User: Which surface does this nanobody cover on its target, a Roadblock/LAMTOR2 domain-containing protein from Batrachochytrium dendrobatidis?

Target: MHISKMEEELKILLNNSMEDILAIVICDKDGVILLKATRPNFPEHALEPAFTASFILTSDQMMKAGFGKTTQIISASGQYCTIQWGVASLFLTLFATQNANMGMMIDIGKDLHSYVQNVSDSCDSCR

Starting nanobody: QVQLQESGGGSVQAGGSLRLSCVASGSTSIINRMDWYRQAPGKQRELVAGIKSDGGTNYGDFVKGRFTISRDNAKNTVYLQMDSLKPEDTAVYYCAATLLLSRYRGPAYWGHGTQVTVSS

Modelled complex:
């Protein structure tokens, strides 16, 4: 299947990346995961669909507050650092170790935006 | 997986030109940039030129405008046009690919190399 090939590619990308990158998730606006790659023992509950809804909710609040369009959300927590983007109709999340260099993570995630666009283009039903 | 195949190497007199080609196959959609490196006997491998998926290019300082990297996206091929060749350009030239997410780790895939020999 075309999606399964793209997911295999995402796993190759993760396996060749920095150890600080723990997971890559691409989901739709409802939080349904289309593609994912995770390192061993990355907890499945961290991939809950509600996390993507937090980007949309936060973006809406930032717009209402007059801050303009949200380009990315960076979260630092006790377990992980995360970065989220909206790319076309999809949402890209990188999970990183709590000590990761977030500037490097931003660069890395932006490199992946064209790939996410390809995923969006390949999945007409994602809109 | 990605496979890289170089071609176009050979022998040429000083002042001559060669055009190297590198064809990428397999999962080419995950490639962020492709590079040419070279290694002469007894020396460390050094960057010659690189080209990103968006067309951005960079060159090693020793190139000084003599080489030009380009790409044909339809053929998944990267070219190195080498003009005004000097004997010190004699080396094995390698094609390399850096993947998305690997900007800070360097190339993940390498070709087998192609010999370039420049006679005085």

Advisor: It covers two helical stretches and a loop, where target Leu13, Ile108 and Leu112 form a greasy patch bordered by acidic Glu9, Asp107 and Asp111. Numbering is sequential along each chain, not an antibody scheme. All structures and binding effects here are computed, not measured.

User: With the starting design as parent, can the swaps I30G, L99Q and L100T be regarded as beneficial?

Advisor: No, they are predicted to be very detrimental, leaving no reliable pose. All three original side chains touch target Leu13, so losing their hydrophobic cover is a likely cause.

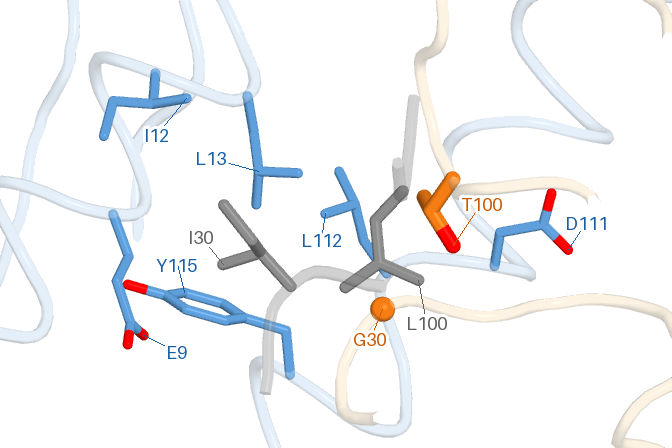
L100T and I30G near target Leu13 and Leu112, with old side chains gray, new ones orange and target residues blue. Each close-up shows one of several predicted models, with close polar atoms joined by dashes; only those that persist from model to model count as bonds in the text.

User: Is it true that S27G, L100V and R105T would leave binding unaffected?

Advisor: No, predicted binding drops sharply, with no trustworthy pose. Valine may fall short of target Leu112 and Tyr115, and threonine may miss binder Arg105's hydrogen bonds to the backbone of target Asn16 and Ser17.

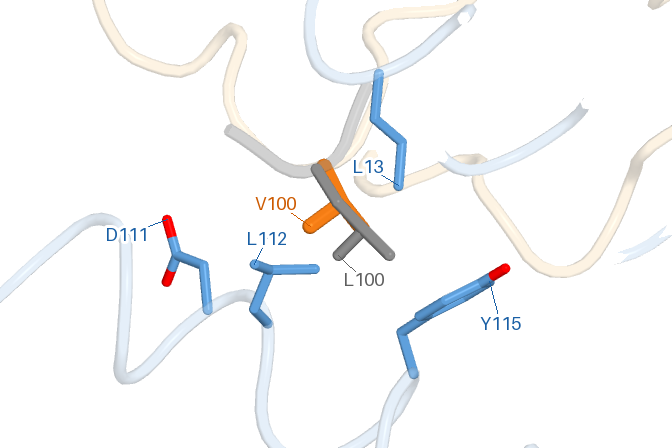
L100V near target Leu13, Leu112 and Tyr115.

User: How would I30L, Y104R and R105G change the interaction?

Advisor: They are expected to weaken it greatly. The pose is uncertain, but arginine plausibly fits poorly where binder Tyr104 lies against target Met104 and Ile108, and glycine cannot replace Arg105's side-chain bonds.

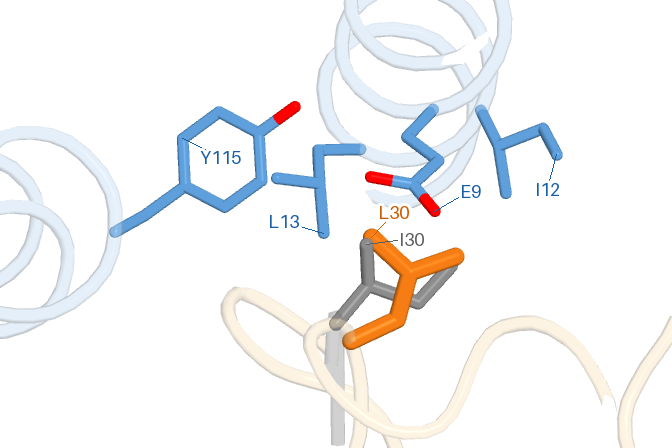
I30L near target Glu9, Ile12 and Leu13.

User: Sort S29R, Y104F and A108K together: stronger binder, weaker binder, or no change.

Advisor: Essentially no predicted change, so the parent stays. Binder Arg29 turns a hydrogen bond with target Glu9 into a salt bridge but approaches positive target Lys5. Binder Phe104 keeps the greasy contacts without the bond to target Asp107, while Lys108 gains one to target Asn16. These effects may cancel.

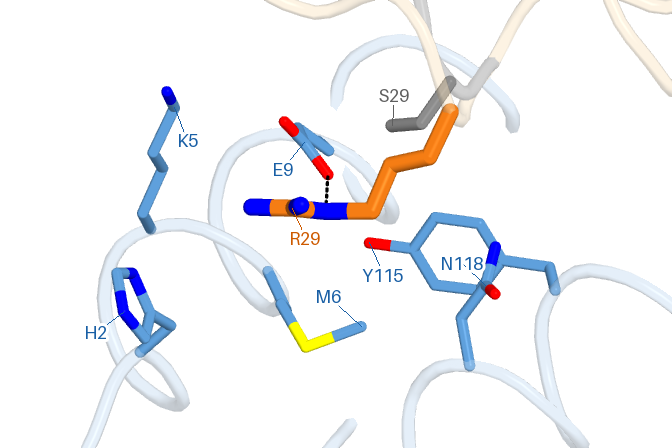
S29R near target Lys5, Glu9 and Tyr115.

User: How's binding affected by S29L, N32F and L100A?

Advisor: Very negatively, in the prediction, and no convincing pose emerges. Alanine probably leaves a gap where binder Leu100 meets target Leu13, Leu112 and Tyr115, though the other swaps may contribute.

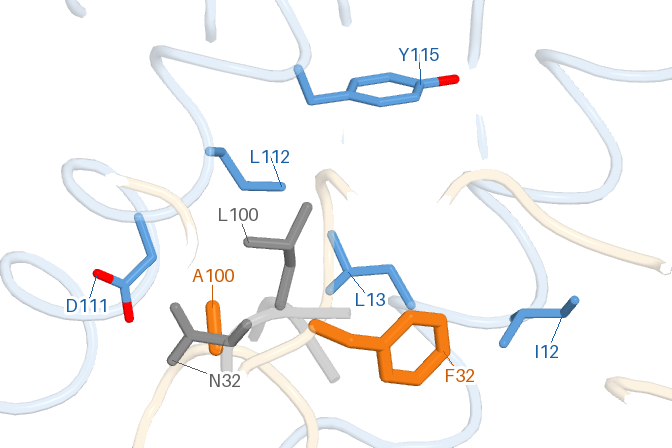
L100A and N32F near target Asp111, Leu112 and Tyr115.

User: Can T98S, L99P and L100A be considered helpful?

Advisor: No, they are computed to be very harmful, with placement unresolved. Both binder leucines normally cover target Leu13, and proline may also distort the binder's CDR3 loop.

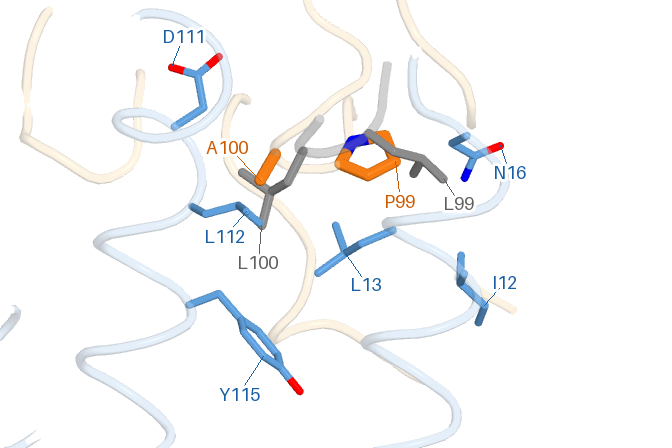
L100A and L99P near target Leu13, Asn16 and Leu112.

User: Would S29N, Y104R and R105S leave binding as it is?

Advisor: No, modelled binding drops. Binder Asn29 rests against target Glu9 and Tyr115, but Arg104 and Ser105 find no lasting partners. The pose shifts and binder Leu99 loses its contacts, suggesting that the replaced tyrosine and arginine help seat CDR3.

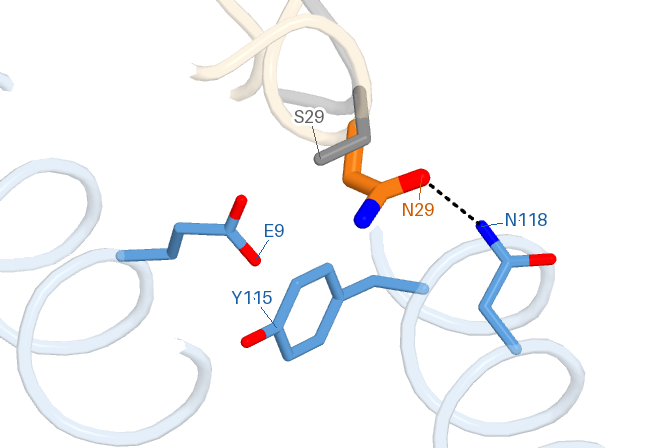
S29N near target Glu9 and Tyr115.

User: What would S27A, S29D and L100K do to the interaction?

Advisor: They would weaken it severely, by prediction. Without a dependable pose, the inference is that aspartate repels target Glu9 and lysine brings charge into the greasy patch.

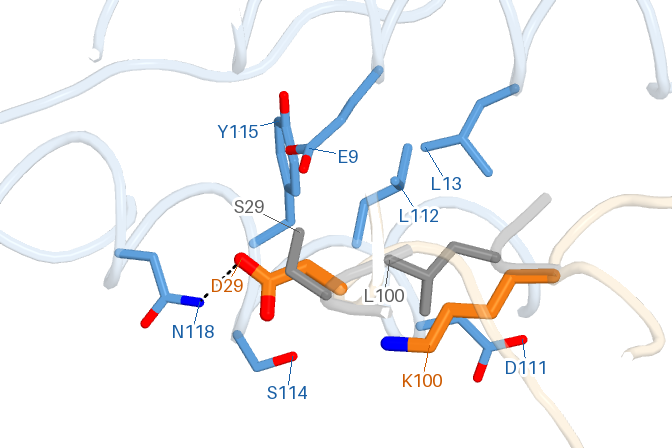
L100K and S29D near target Glu9, Leu13 and Leu112.

User: Which bin fits Y104V, A108I and Y109L: stronger, weaker or unchanged?

Advisor: Much weaker, as computed, with no clear docking position. Binder Ala108 and Tyr109 only graze the target, so losing Tyr104's ring against target Met104 and Ile108 is a plausible, unisolated cause.

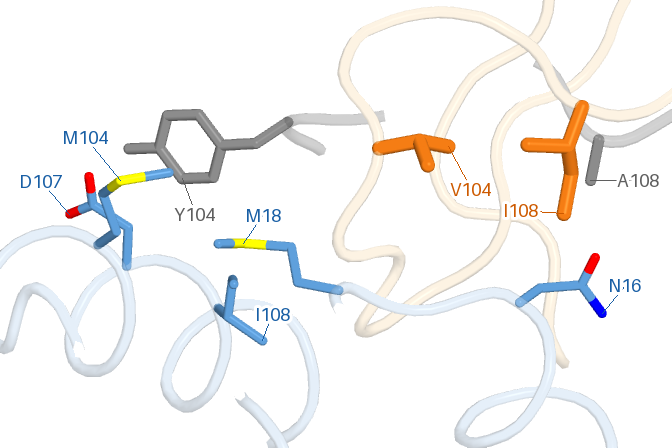
Y104V and A108I laid onto the parent's pose, near target Asn16, Met104 and Ile108.

User: How's binding affected by I30W and R105G?

Advisor: The predicted effect is strongly negative, and the pose is unsettled. Tryptophan may crowd target Ile12 and Leu13, while glycine removes the side chain that holds the target loop.

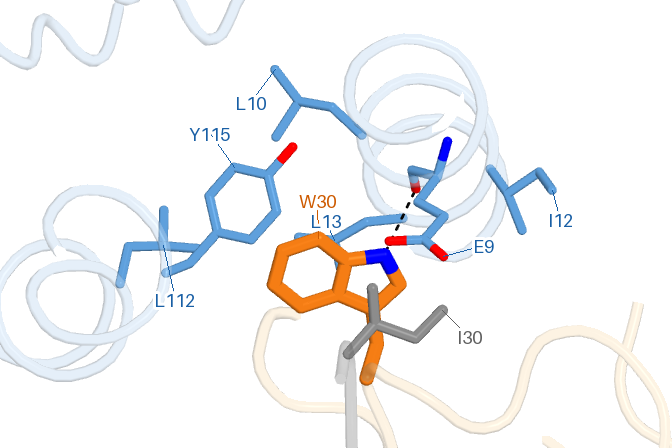
I30W near target Glu9, Ile12 and Leu13.

User: Are L100R and R105H beneficial for engaging the target?

Advisor: No, they are expected to hurt badly. No firm pose results, but arginine probably suits the target's leucines poorly, and histidine may not reach the loop backbone.

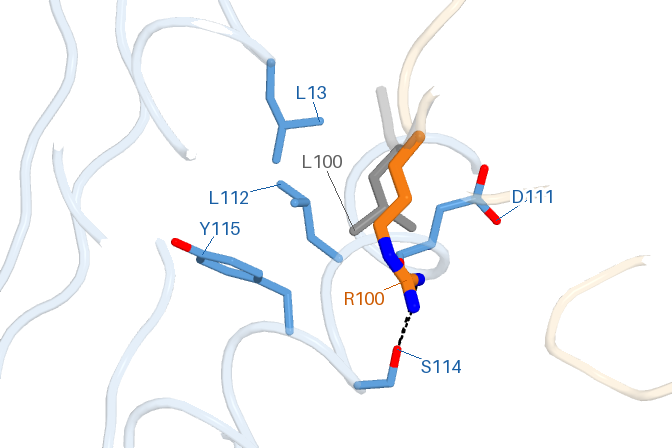
L100R near target Leu13, Asp111 and Leu112.

User: Is it true that S29F and L100P make no difference?

Advisor: No, predicted binding falls. Binder Pro100 still touches target Leu13 and Leu112 but loses target Tyr115, which binder Phe29 now meets. Despite some new contacts, hydrogen bonds to target Glu9, Asn16 and Asp107 disappear, perhaps explaining the decline.

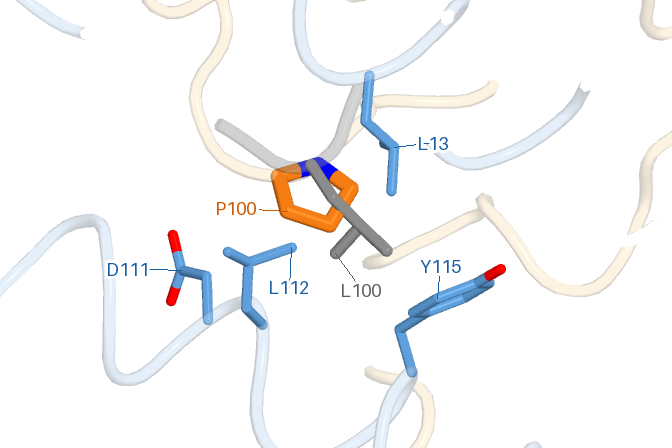
L100P near target Leu13, Leu112 and Tyr115.

User: How would N32D and Y104F change the interaction?

Advisor: They are predicted to weaken it greatly, leaving no credible pose. Y104F is tolerated in the fourth round, albeit with different partners, so suspicion falls on binder Asp32 repelling target Asp111.

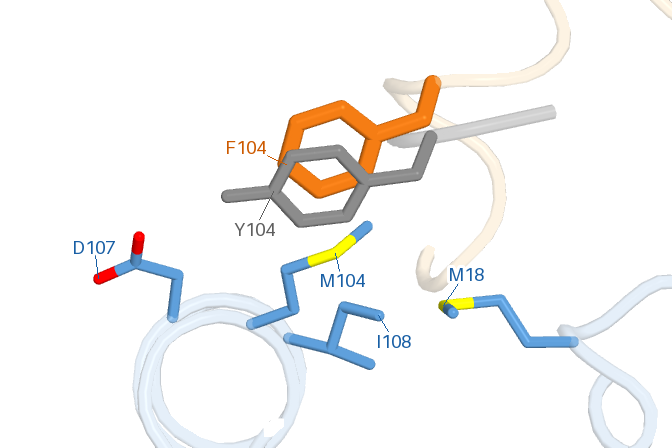
Y104F near target Met104, Asp107 and Ile108.

User: Sort R103K with R105M: stronger, weaker or no change.

Advisor: No real change is computed, so the starting design remains the parent. Binder Lys103 keeps the salt bridge to target Asp111 and adds one to Asp107. That may offset binder Met105, which touches target Met18 but gives up the backbone bonds.

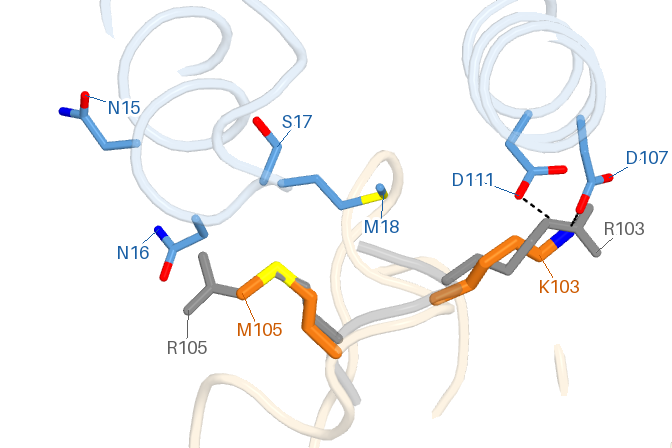
R105M and R103K near target Met18, Asp107 and Asp111.

User: How's binding affected by S27K, I30L and L101I?

Advisor: Negatively, the prediction says. Binder Lys27 touches target Glu9 and Ile12 without a salt bridge, and binder Leu30 keeps isoleucine's partners. Binder Ile101 loses target Ile24, Leu100 loses target Leu112, and Ser29 loses its bond to target Glu9. The reshaped side chains may fit less snugly.

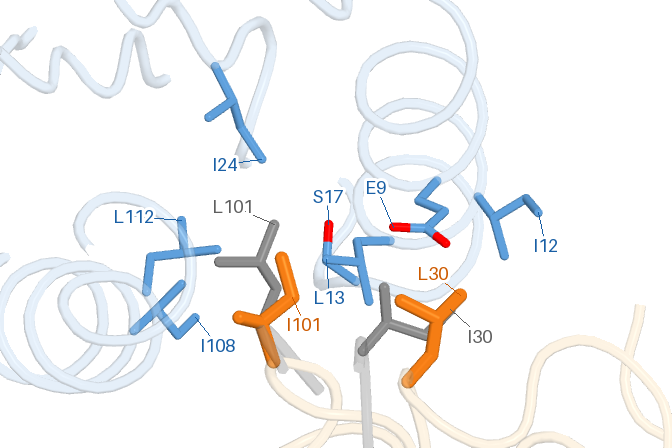
L101I and I30L near target Leu13, Ile24 and Leu112.

User: Can I30L and L101G be regarded as beneficial?

Advisor: Yes, they are predicted to be beneficial, and this becomes the parent. Binder Leu30 adds target Tyr115, while Gly101 only brushes the site leucine filled. Binder Arg103 gains a salt bridge to target Asp107 and Arg105 a bond to target Asn15's backbone, though some contacts with target Glu9 and Leu13 go. Removing bulk may let CDR3 resettle, but the contacts don't fully explain the gain.

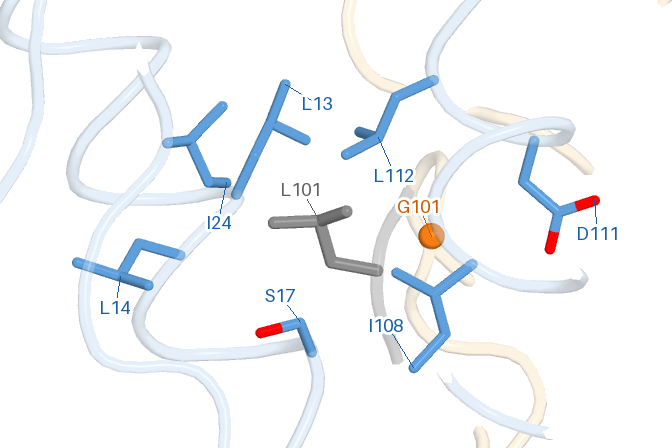
L101G near target Leu13, Ile24 and Ile108.

User: Would S27R, S29G and G101T leave this parent's binding unaffected?

Advisor: No, predicted binding rises, and these swaps are kept. Binder Arg27 forms a salt bridge with target Glu9, while Gly29 gives up only a faint contact. Binder Thr101 hydrogen-bonds to target Leu13's backbone and nestles against target Ser17, Ile108 and Leu112. Binder Asn32 gains a bond to target Asp111, although the bridge to target Asp107 lapses. Both charge pairing and compact polar packing may contribute.

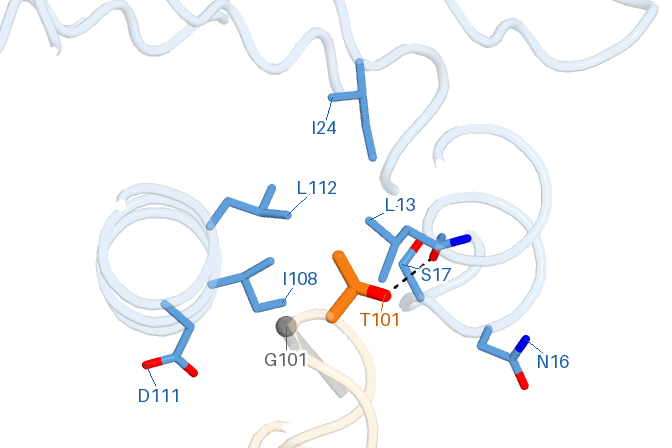
G101T near target Leu13, Ser17, Ile108 and Leu112.

User: Which design comes out best overall?

Advisor: The one carrying S27R, S29G, I30L and L101T relative to the start. Its predicted binding is far better, with moderate confidence in the interface.

Final nanobody: QVQLQESGGGSVQAGGSLRLSCVASGRTGLINRMDWYRQAPGKQRELVAGIKSDGGTNYGDFVKGRFTISRDNAKNTVYLQMDSLKPEDTAVYYCAATLLTSRYRGPAYWGHGTQVTVSS

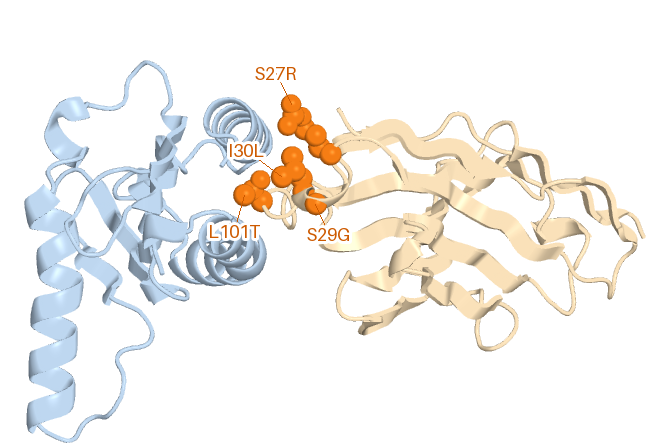
The final complex, with the target pale blue, the binder pale orange and side chains changed from the start as orange spheres.

User: What does this target want from a binder?

Advisor: Every round combines swaps, so single-position lessons are inferences. The predictions favor a hydrophobic center of binder Leu30 and Leu100 against target Leu13, Leu112 and Tyr115, with binder Leu99 alongside and an aromatic ring at binder 104 over target Met104 and Ile108. Binder 101 appears to prefer something compact, such as threonine that can bond to the backbone.

Around that center, they favor positive side chains at binder 27 and 103 facing the target's acids, and neutral binder Asn32 beside target Asp111. Binder Arg105 holds the target loop, although methionine there is tolerated alongside R103K.

They disfavor shrinking or charging binder Leu100 or making it proline, removing the ring at 104, placing glycine or tryptophan at 30, cutting 105 down to a small residue, and adding acids near target Glu9 or Asp111.